The target is 6-carboxy-5,6,7,8-tetrahydropterin synthase, a bacterial enzyme involved in making the modified tRNA base queuosine. The site of interest is a stretch of beta strands, bordered by loops and a little helix. The binder is a helical miniprotein of 75 residues.

Target sequence: MYEVRVEADFVAAHFLTDYHGKCERLHGHNYRVLAHAQGTELDEGGMLFDFGILKKALREVCAQLDHRNLNDFSFFNGNPSAERIAEFIFTEIKKLSPDCPLVAVDVYETPTSRARFYQENRLVLKS

Starting binder: GPEDEAERRELKKQFAEAMKELYEIDSEMAKSIFEDMKKIDFSEYTVEEEREHLKDFKKMVNFFKKNYREFLARR

The two are predicted to dock like this:
Amino acid sequence: MYEVRVEADFVAAHFLTDYHGKCERLHGHNYRVLAHAQGTELDEGGMLFDFGILKKALREVCAQLDHRNLNDFSFFNGNPSAERIAEFIFTEIKKLSPDCPLVAVDVYETPTSRARFYQENRLVLKS
Amino acid sequence: GPEDEAERRELKKQFAEAMKELYEIDSEMAKSIFEDMKKIDFSEYTVEEEREHLKDFKKMVNFFKKNYREFLARR
Repeated sequence: MYEVRVEADFVAAHFLTDYHGKCERLHGHNYRVLAHAQGTELDEGGMLFDFGILKKALREVCAQLDHRNLNDFSFFNGNPSAERIAEFIFTEIKKLSPDCPLVAVDVYETPTSRARFYQENRLVLKS
Repeated sequence: GPEDEAERRELKKQFAEAMKELYEIDSEMAKSIFEDMKKIDFSEYTVEEEREHLKDFKKMVNFFKKNYREFLARR
């Protein structure tokens, strides 16, 4: 089993829409994002998948989110949680690189708080 | 009462100042944030709640000031 991992980041804002039925409060994070591809077969050049292609796709999706109020994105349905952001980024990378064996996207809201979106049947996790 | 109303006027002034700072950081993001802020009905807030809302807003503006510069430096 081989893994390729790339990283990007972005800074964005959002409002919490259901906080105690009152008080929408502005939040912002420097989001760190990891994209993971996995597989068992390499191409003739000995690569699972080109780092440059995957990194470019990740950077393009992060650029869509960067310096934005995430409440503007209908995908998040008013709740741009790290979980939903990870799902959005996964979905958009698959659109940009359909042949990428993408298995997971991690989104860190802080250095110690991570959410992950993944395809359960394809991910080999290390704890 | 009259003391609460004087404080609410001061809070609104400080909010406007903080909003101007956000526009200086990124005008398009600030416009979007301002549109969402206009949806908040402050008549349902106590003065204490309005004060805490402003405090949190100022913290986030300061966060963007710091992180916008750090983000640009990494590019």

Nothing here is measured: the structures are predictions, and every effect on binding is a judgment drawn from how a model rates the interface. Each mutant is made from, and compared with, the best design so far, called the reference. Edits are always to the binder. The first reference is the starting design, which the model cannot place on the target with any certainty.

What does Asp36→Leu do in the binder's second helix? The mutant is a poorer predicted binder, and the edit is dropped. Leucine replaces a negative charge with a branched hydrocarbon of similar size. Neither version has a dependable position on the target, so no particular contact can be blamed.

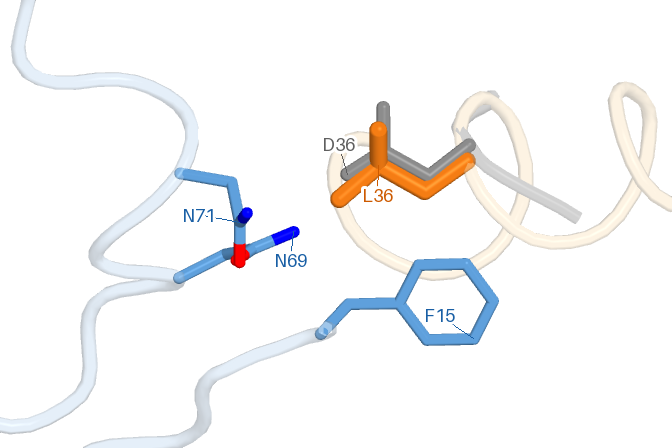
Asp36→Leu with target Phe15, Asn69 and Asn71; in the close-ups, the old side chain is gray, the new one orange and the target's residues blue. Dashes in these pictures mark polar contacts in a single prediction; the discussion ignores those that don't recur across predictions.

How does the third helix take Arg69→Pro? Predicted affinity is about the same, and the reference stays. Proline lacks the backbone NH that a helix uses for hydrogen bonding, but it may do little damage this near the end of the chain. The binder's placement remains uncertain.

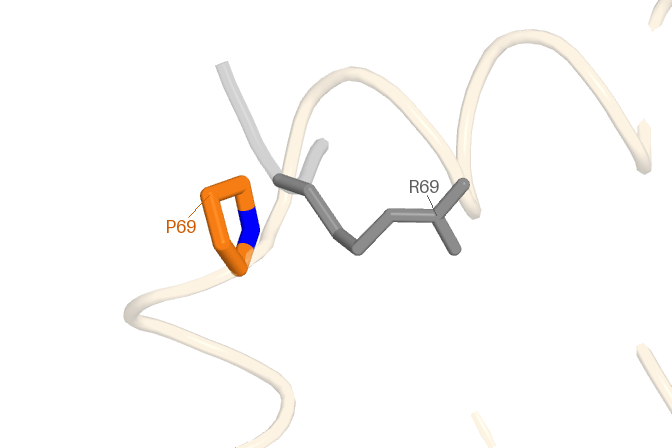
Arg69→Pro, with no target residue near enough to draw.

What about Met60→Leu, in the middle of that helix? The edit is computed to be roughly neutral and is not kept. The model does now settle on an arrangement, with Leu60 resting against the target's Ala13 and Leu26. Those nonpolar neighbors suit leucine chemically, but a plausible contact does not by itself establish an advantage over methionine.

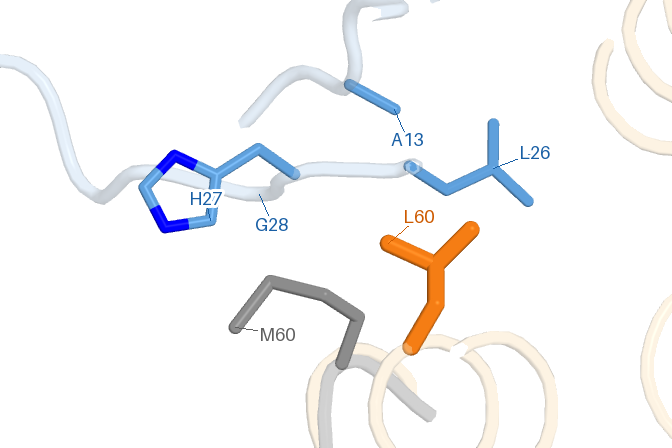
Met60→Leu with target Ala13, Leu26, His27 and Gly28.

What follows from Met29→Tyr, early in the second helix? It is predicted to destabilize the complex and is discarded. A slender, flexible side chain becomes a rigid ring with a hydroxyl group. There are no trustworthy contacts before or after to show why that matters.

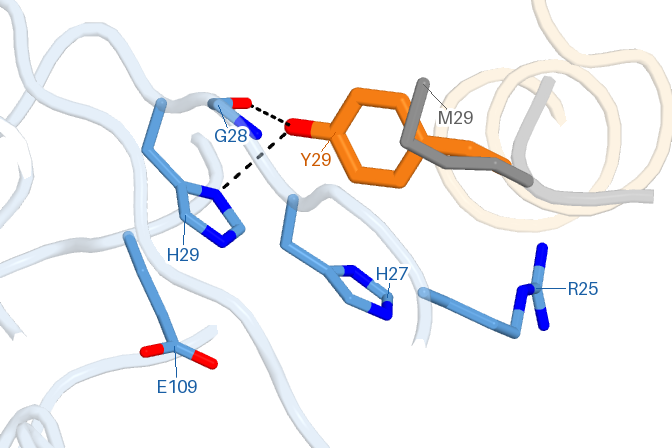
Met29→Tyr with target Arg25, His27, Gly28, His29 and Glu109, the old binder overlaid on the new pose.

And Met29→Tyr + Ile40→Phe, which also puts a ring in the loop after the second helix? Predicted affinity falls relative to the reference, so neither edit is retained. The docking is still unresolved. Since Tyr29 is already unfavorable in the prediction on its own, this result says little about Phe40.

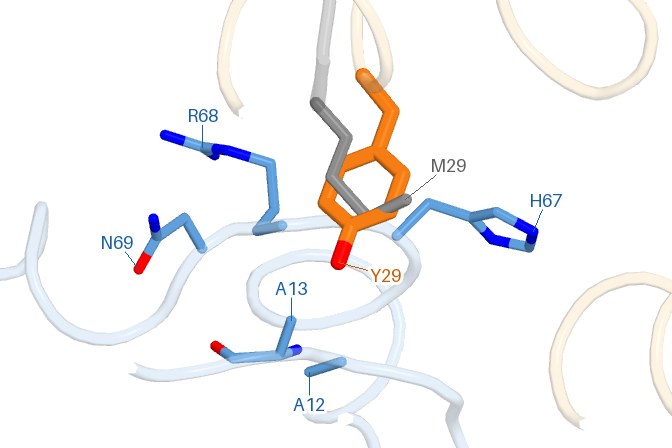
The Met29→Tyr edit of the pair, with target Ala12, Ala13, His67, Arg68 and Asn69.

How does Met29→Gln compare? It is computed to be unfavorable, and Met29 stays. Glutamine has about the reach of methionine but ends in a polar amide. Taken with tyrosine, this suggests that the position prefers a flexible, nonpolar side chain, though no reliable geometry backs up the inference.

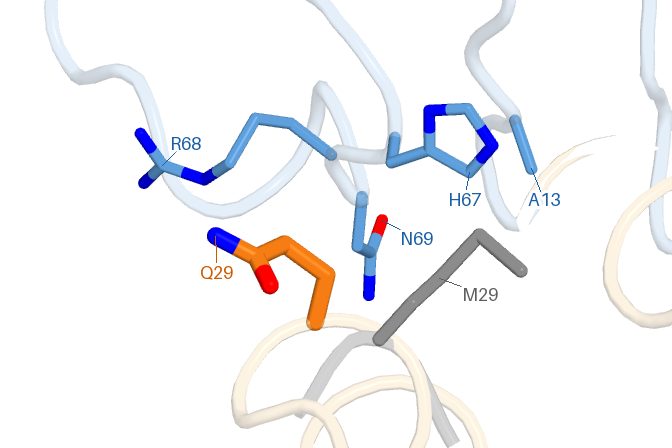
Met29→Gln with target Ala13, His67, Arg68 and Asn69.

Does Glu44→Met, in the loop leading to the third helix, change anything? Predicted binding hardly moves, and the edit is left behind. Exchanging an acid for a hydrophobic side chain tends to pay only when there is a surface to bury it against, and the model identifies no firm partner for either residue.

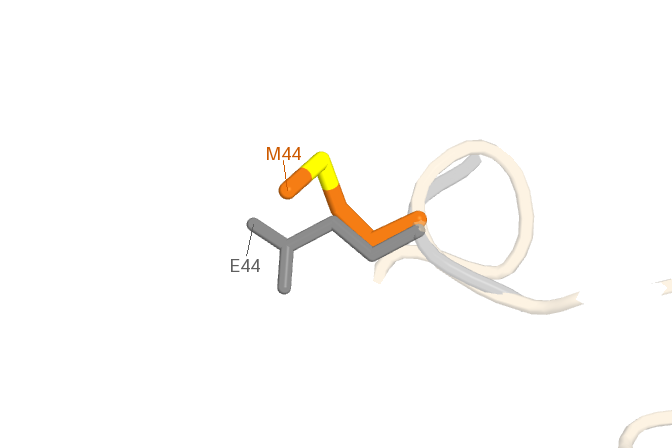
Glu44→Met, the old binder overlaid on the new pose, with no target residue in range.

What is the effect of Asp26→Gln, in the loop before the second helix? The mutant is neither a better nor a poorer predicted binder, so Asp26 remains. The side chain loses its charge and lengthens while staying polar. The binder still has no settled place on the target.

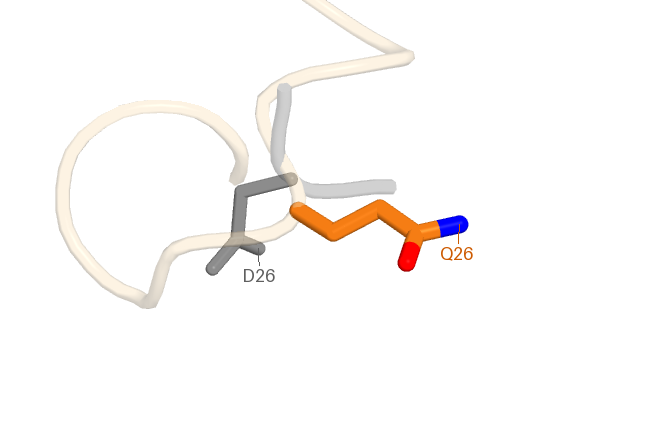
Asp26→Gln, the old binder overlaid on the new pose, with no target residue close by.

What happens with Phe64→Asn in the third helix? Predicted affinity drops, and the edit is rejected. A large hydrophobic ring gives way to a small amide that is also less comfortable in a helix. Either change could be costly, and with both complexes poorly defined, the contacts cannot decide between them.

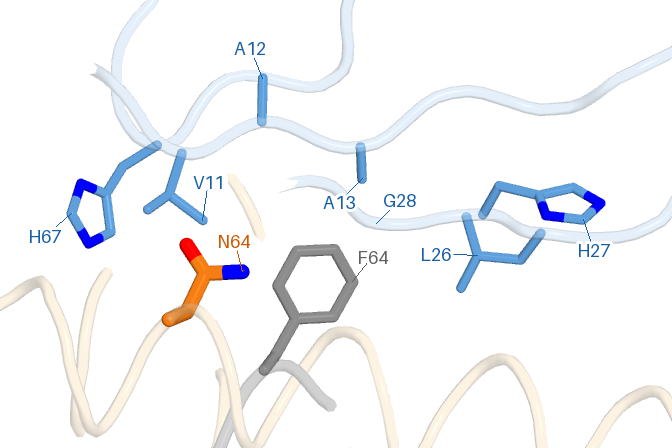
Phe64→Asn with target Val11, Ala12, Ala13, Leu26, His27, Gly28 and His67.

How about His53→Phe + Phe71→Tyr, toward opposite ends of the third helix? Together they are computed to make little difference, and the reference is unchanged. One ring becomes less polar and the other more so, with no clear docking to interpret. Both edits could be neutral, or their effects could cancel.

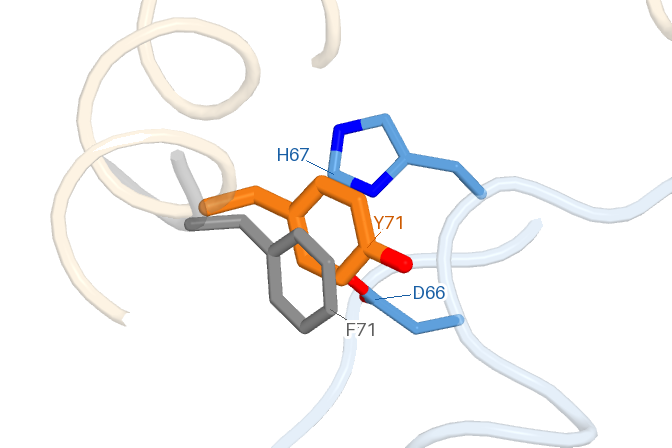
The Phe71→Tyr edit of the pair, with target Asp66 and His67, the old binder overlaid on the new pose.

Does the shape change of Ile33→Leu matter in the second helix? Predicted affinity stays about level, and Ile33 is retained. The two residues are equally large and nonpolar, differing in where they branch. The position seems to tolerate that difference, although neither design can be placed with assurance.

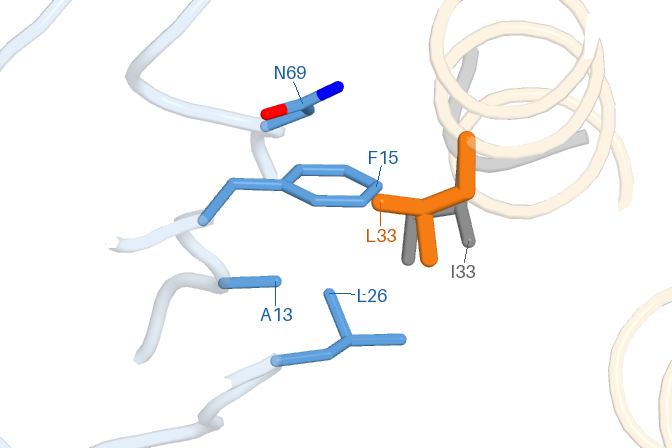
Ile33→Leu with target Ala13, Phe15, Leu26 and Asn69.

What comes of Glu52→Tyr + Phe64→Ile, both in the third helix? The pair is predicted to destabilize the complex and is set aside. No dependable contacts emerge. Both mutants that remove the Phe64 ring have now fared worse, which hints that the ring is useful, but here Tyr52 could just as well be responsible.

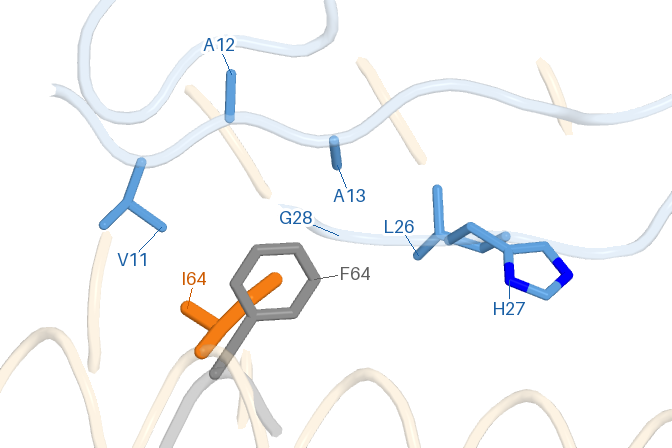
The Phe64→Ile edit of the pair, with target Val11, Ala12, Ala13, Leu26, His27 and Gly28.

What does Tyr68→Arg do, late in the third helix? This mutant is a better predicted binder and becomes the reference. The model can now position the binder, yet Arg68 only grazes the target's His67. So light a contact hardly explains the gain. Replacing an aromatic ring with a flexible, charged side chain may instead act indirectly, by favoring one arrangement of the binder over others.

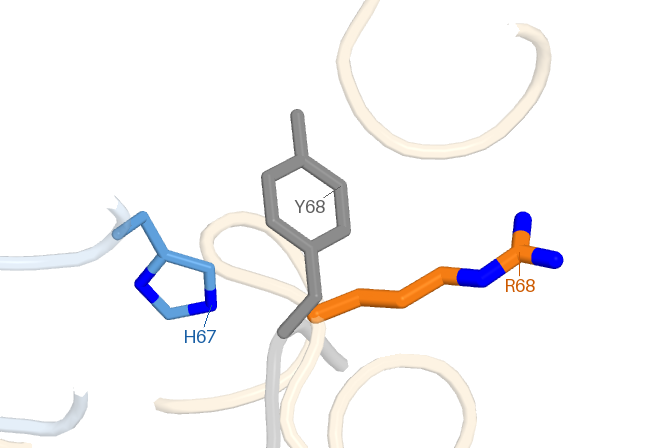
Tyr68→Arg with target His67, the old binder overlaid on the new pose.

With Arg68 in place, how does Ile33→His fare? Predicted affinity falls sharply, and the edit is discarded. In the reference, Ile33 nestles against the target's Leu26 and Asn69; with histidine, the model loses track of where the binder belongs. Since leucine was tolerated earlier, the likely requirement is an aliphatic side chain. A flat, polar ring pressed against Leu26 may fit badly and leave its nitrogens without hydrogen-bond partners.

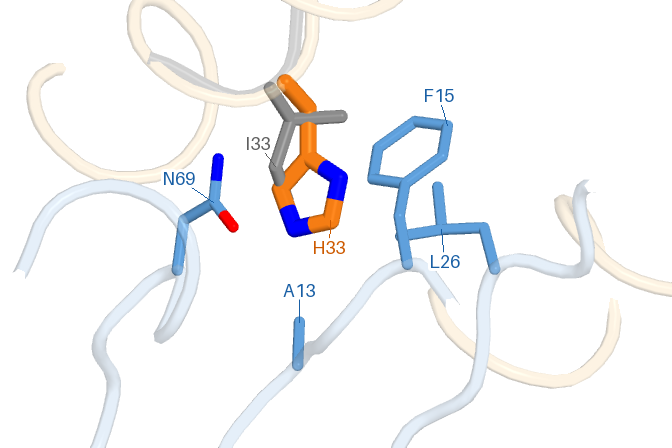
Ile33→His with target Ala13, Phe15, Leu26 and Asn69, the mutant overlaid on the reference pose.

What about Arg69→Lys? The computed effect is negligible, and the binder keeps Arg69. Both long, positively charged side chains lie against the target's His67, so the swap preserves the contact. Proline also made little difference in the starting design, which suggests that this position is not very demanding.

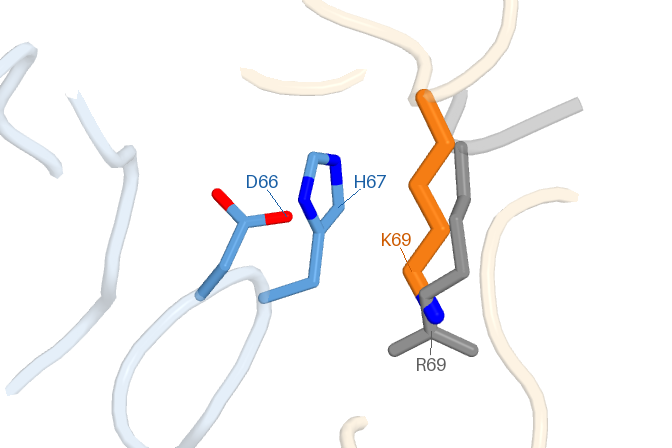
Arg69→Lys with target Asp66 and His67.

What does the second helix make of Asp36→His? The edit is predicted to stabilize the complex, and it joins Arg68 in the reference. Asp36 touches the target's Phe15 and hydrogen-bonds to Asn69, but it also sits near the like charge of the target's Asp72. His36 still meets Phe15, sheds that repulsion, and trades the bond to Asn69 for packing and a hydrogen bond with the target's Glu24. Elsewhere, the binder's Arg69 gains a salt bridge to the target's Asp66.

Removing the charge is probably only part of the explanation, since leucine does that too and fared worse, albeit in the starting design. Histidine offers both a ring to set against Phe15 and a hydrogen-bond donor for an acid. Its opposite outcomes at positions 33 and 36, one helical turn apart, show how much the immediate surroundings count.

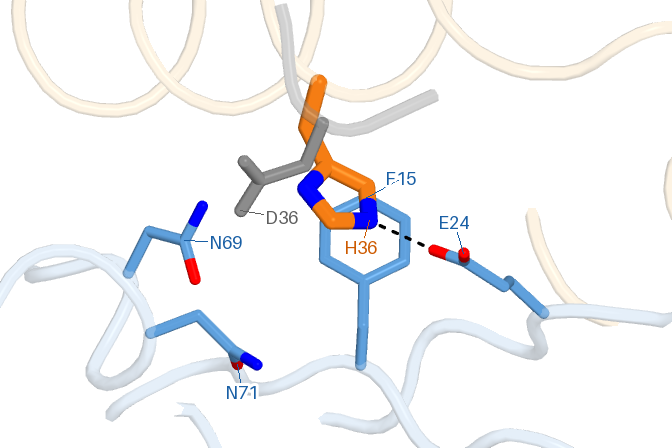
Asp36→His with target Phe15, Glu24, Asn69 and Asn71.

What is the effect of Phe63→Tyr, which adds a hydroxyl to a ring in the third helix? It is computed to be unfavorable, so the reference stands. Phe63 lies across the target's Val11, Gly28, His29 and Asn30, whereas Tyr63 keeps only Gly28 and His29. Farther off, the binder's Ile33 parts from Leu26, and its Glu49 and Arg69 lose their salt bridges to the target's Lys22 and Asp66. The longer, more polar side chain may sit poorly on these strands and shift the binder.

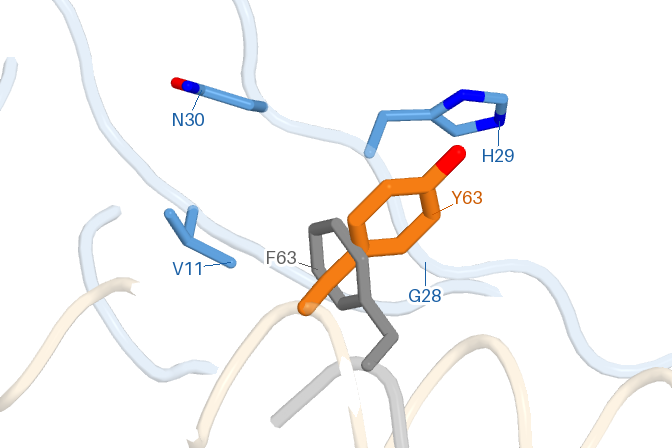
Phe63→Tyr with target Val11, Gly28, His29 and Asn30.

And what of His53→Phe + Phe63→Leu, both in the third helix? Predicted affinity rises greatly, and the mutant becomes the reference. His53 makes a hydrogen bond to the backbone of the target's Glu24; Phe53 gives that up to pack against Phe15, Glu24, Arg25 and Leu26. Leu63 lets go of Asn30 but, unlike tyrosine, stays on Val11 as well as Gly28 and His29. The binder also gains contacts from Ile40 to Phe15, Asp56 to His27 and Met60 to Ala13, while losing the Ile33 contact with Leu26 and the Arg69 salt bridge.

A reasonable reading is that Phe53 covers a hydrophobic patch while the smaller Leu63 lets the helix settle against the strands. Neither edit can claim the credit, however: Leu63 is never tried alone, and Phe53 brought no gain when paired with Tyr71 in the starting design.

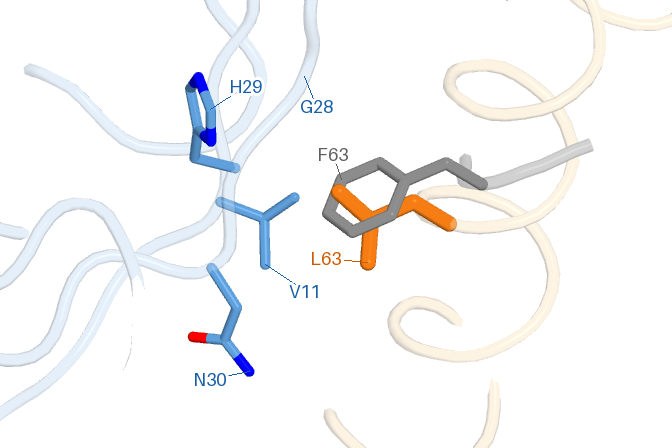
The Phe63→Leu edit of the pair, with target Val11, Gly28, His29 and Asn30.

The best design overall therefore carries Asp36→His + His53→Phe + Phe63→Leu + Tyr68→Arg. It is a far better predicted binder than the starting design, and the model is confident of its interface.

Final binder: GPEDEAERRELKKQFAEAMKELYEIDSEMAKSIFEHMKKIDFSEYTVEEEREFLKDFKKMVNLFKKNRREFLARR

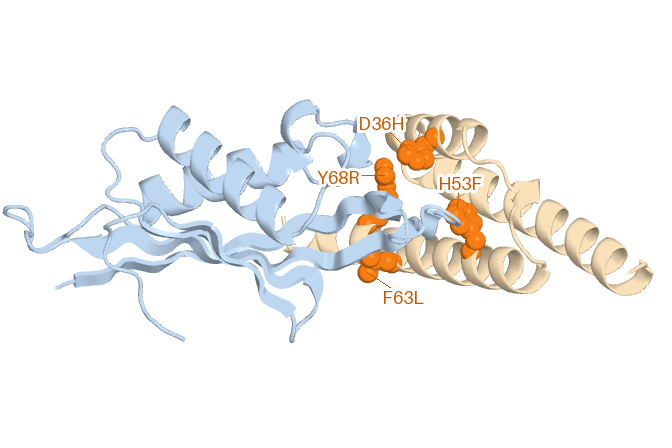
The final complex, with the target in pale blue, the binder in pale orange and the side chains that differ from the start as orange spheres.

For this target, the predictions favor a hydrophobic center laid over Phe15, Leu26 and the neighboring strands. The binder's Ile33, Met37, Ile40 and Phe53 gather around Phe15, while Phe53, Phe57 and Met60 cover Leu26. Position 33 appears to need an aliphatic residue, and position 60 accepts methionine or leucine. Further along, Leu63 and Phe64 meet the target's Val11, with Phe64 also reaching Ala12, Ala13 and His67. The favored combination has aromatic rings at 53 and 64 and a compact nonpolar residue at 63, plus a flexible Met29 against the target's His67 and Arg68.

Around that center, the predictions favor polar side chains with matching partners. The binder's His36 hydrogen-bonds to the target's Glu24, Tyr45 to the backbone of that residue, Ser32 to Asn69 and Asp72, and Asn67 to Asn30, while Asp56 forms a salt bridge with Arg25. Arginine is preferred to tyrosine at binder position 68, for reasons the contacts leave unclear. The predictions argue against histidine at 33, aspartate or leucine at 36, tyrosine or glutamine at 29, tyrosine at 63 and a small polar residue at 64.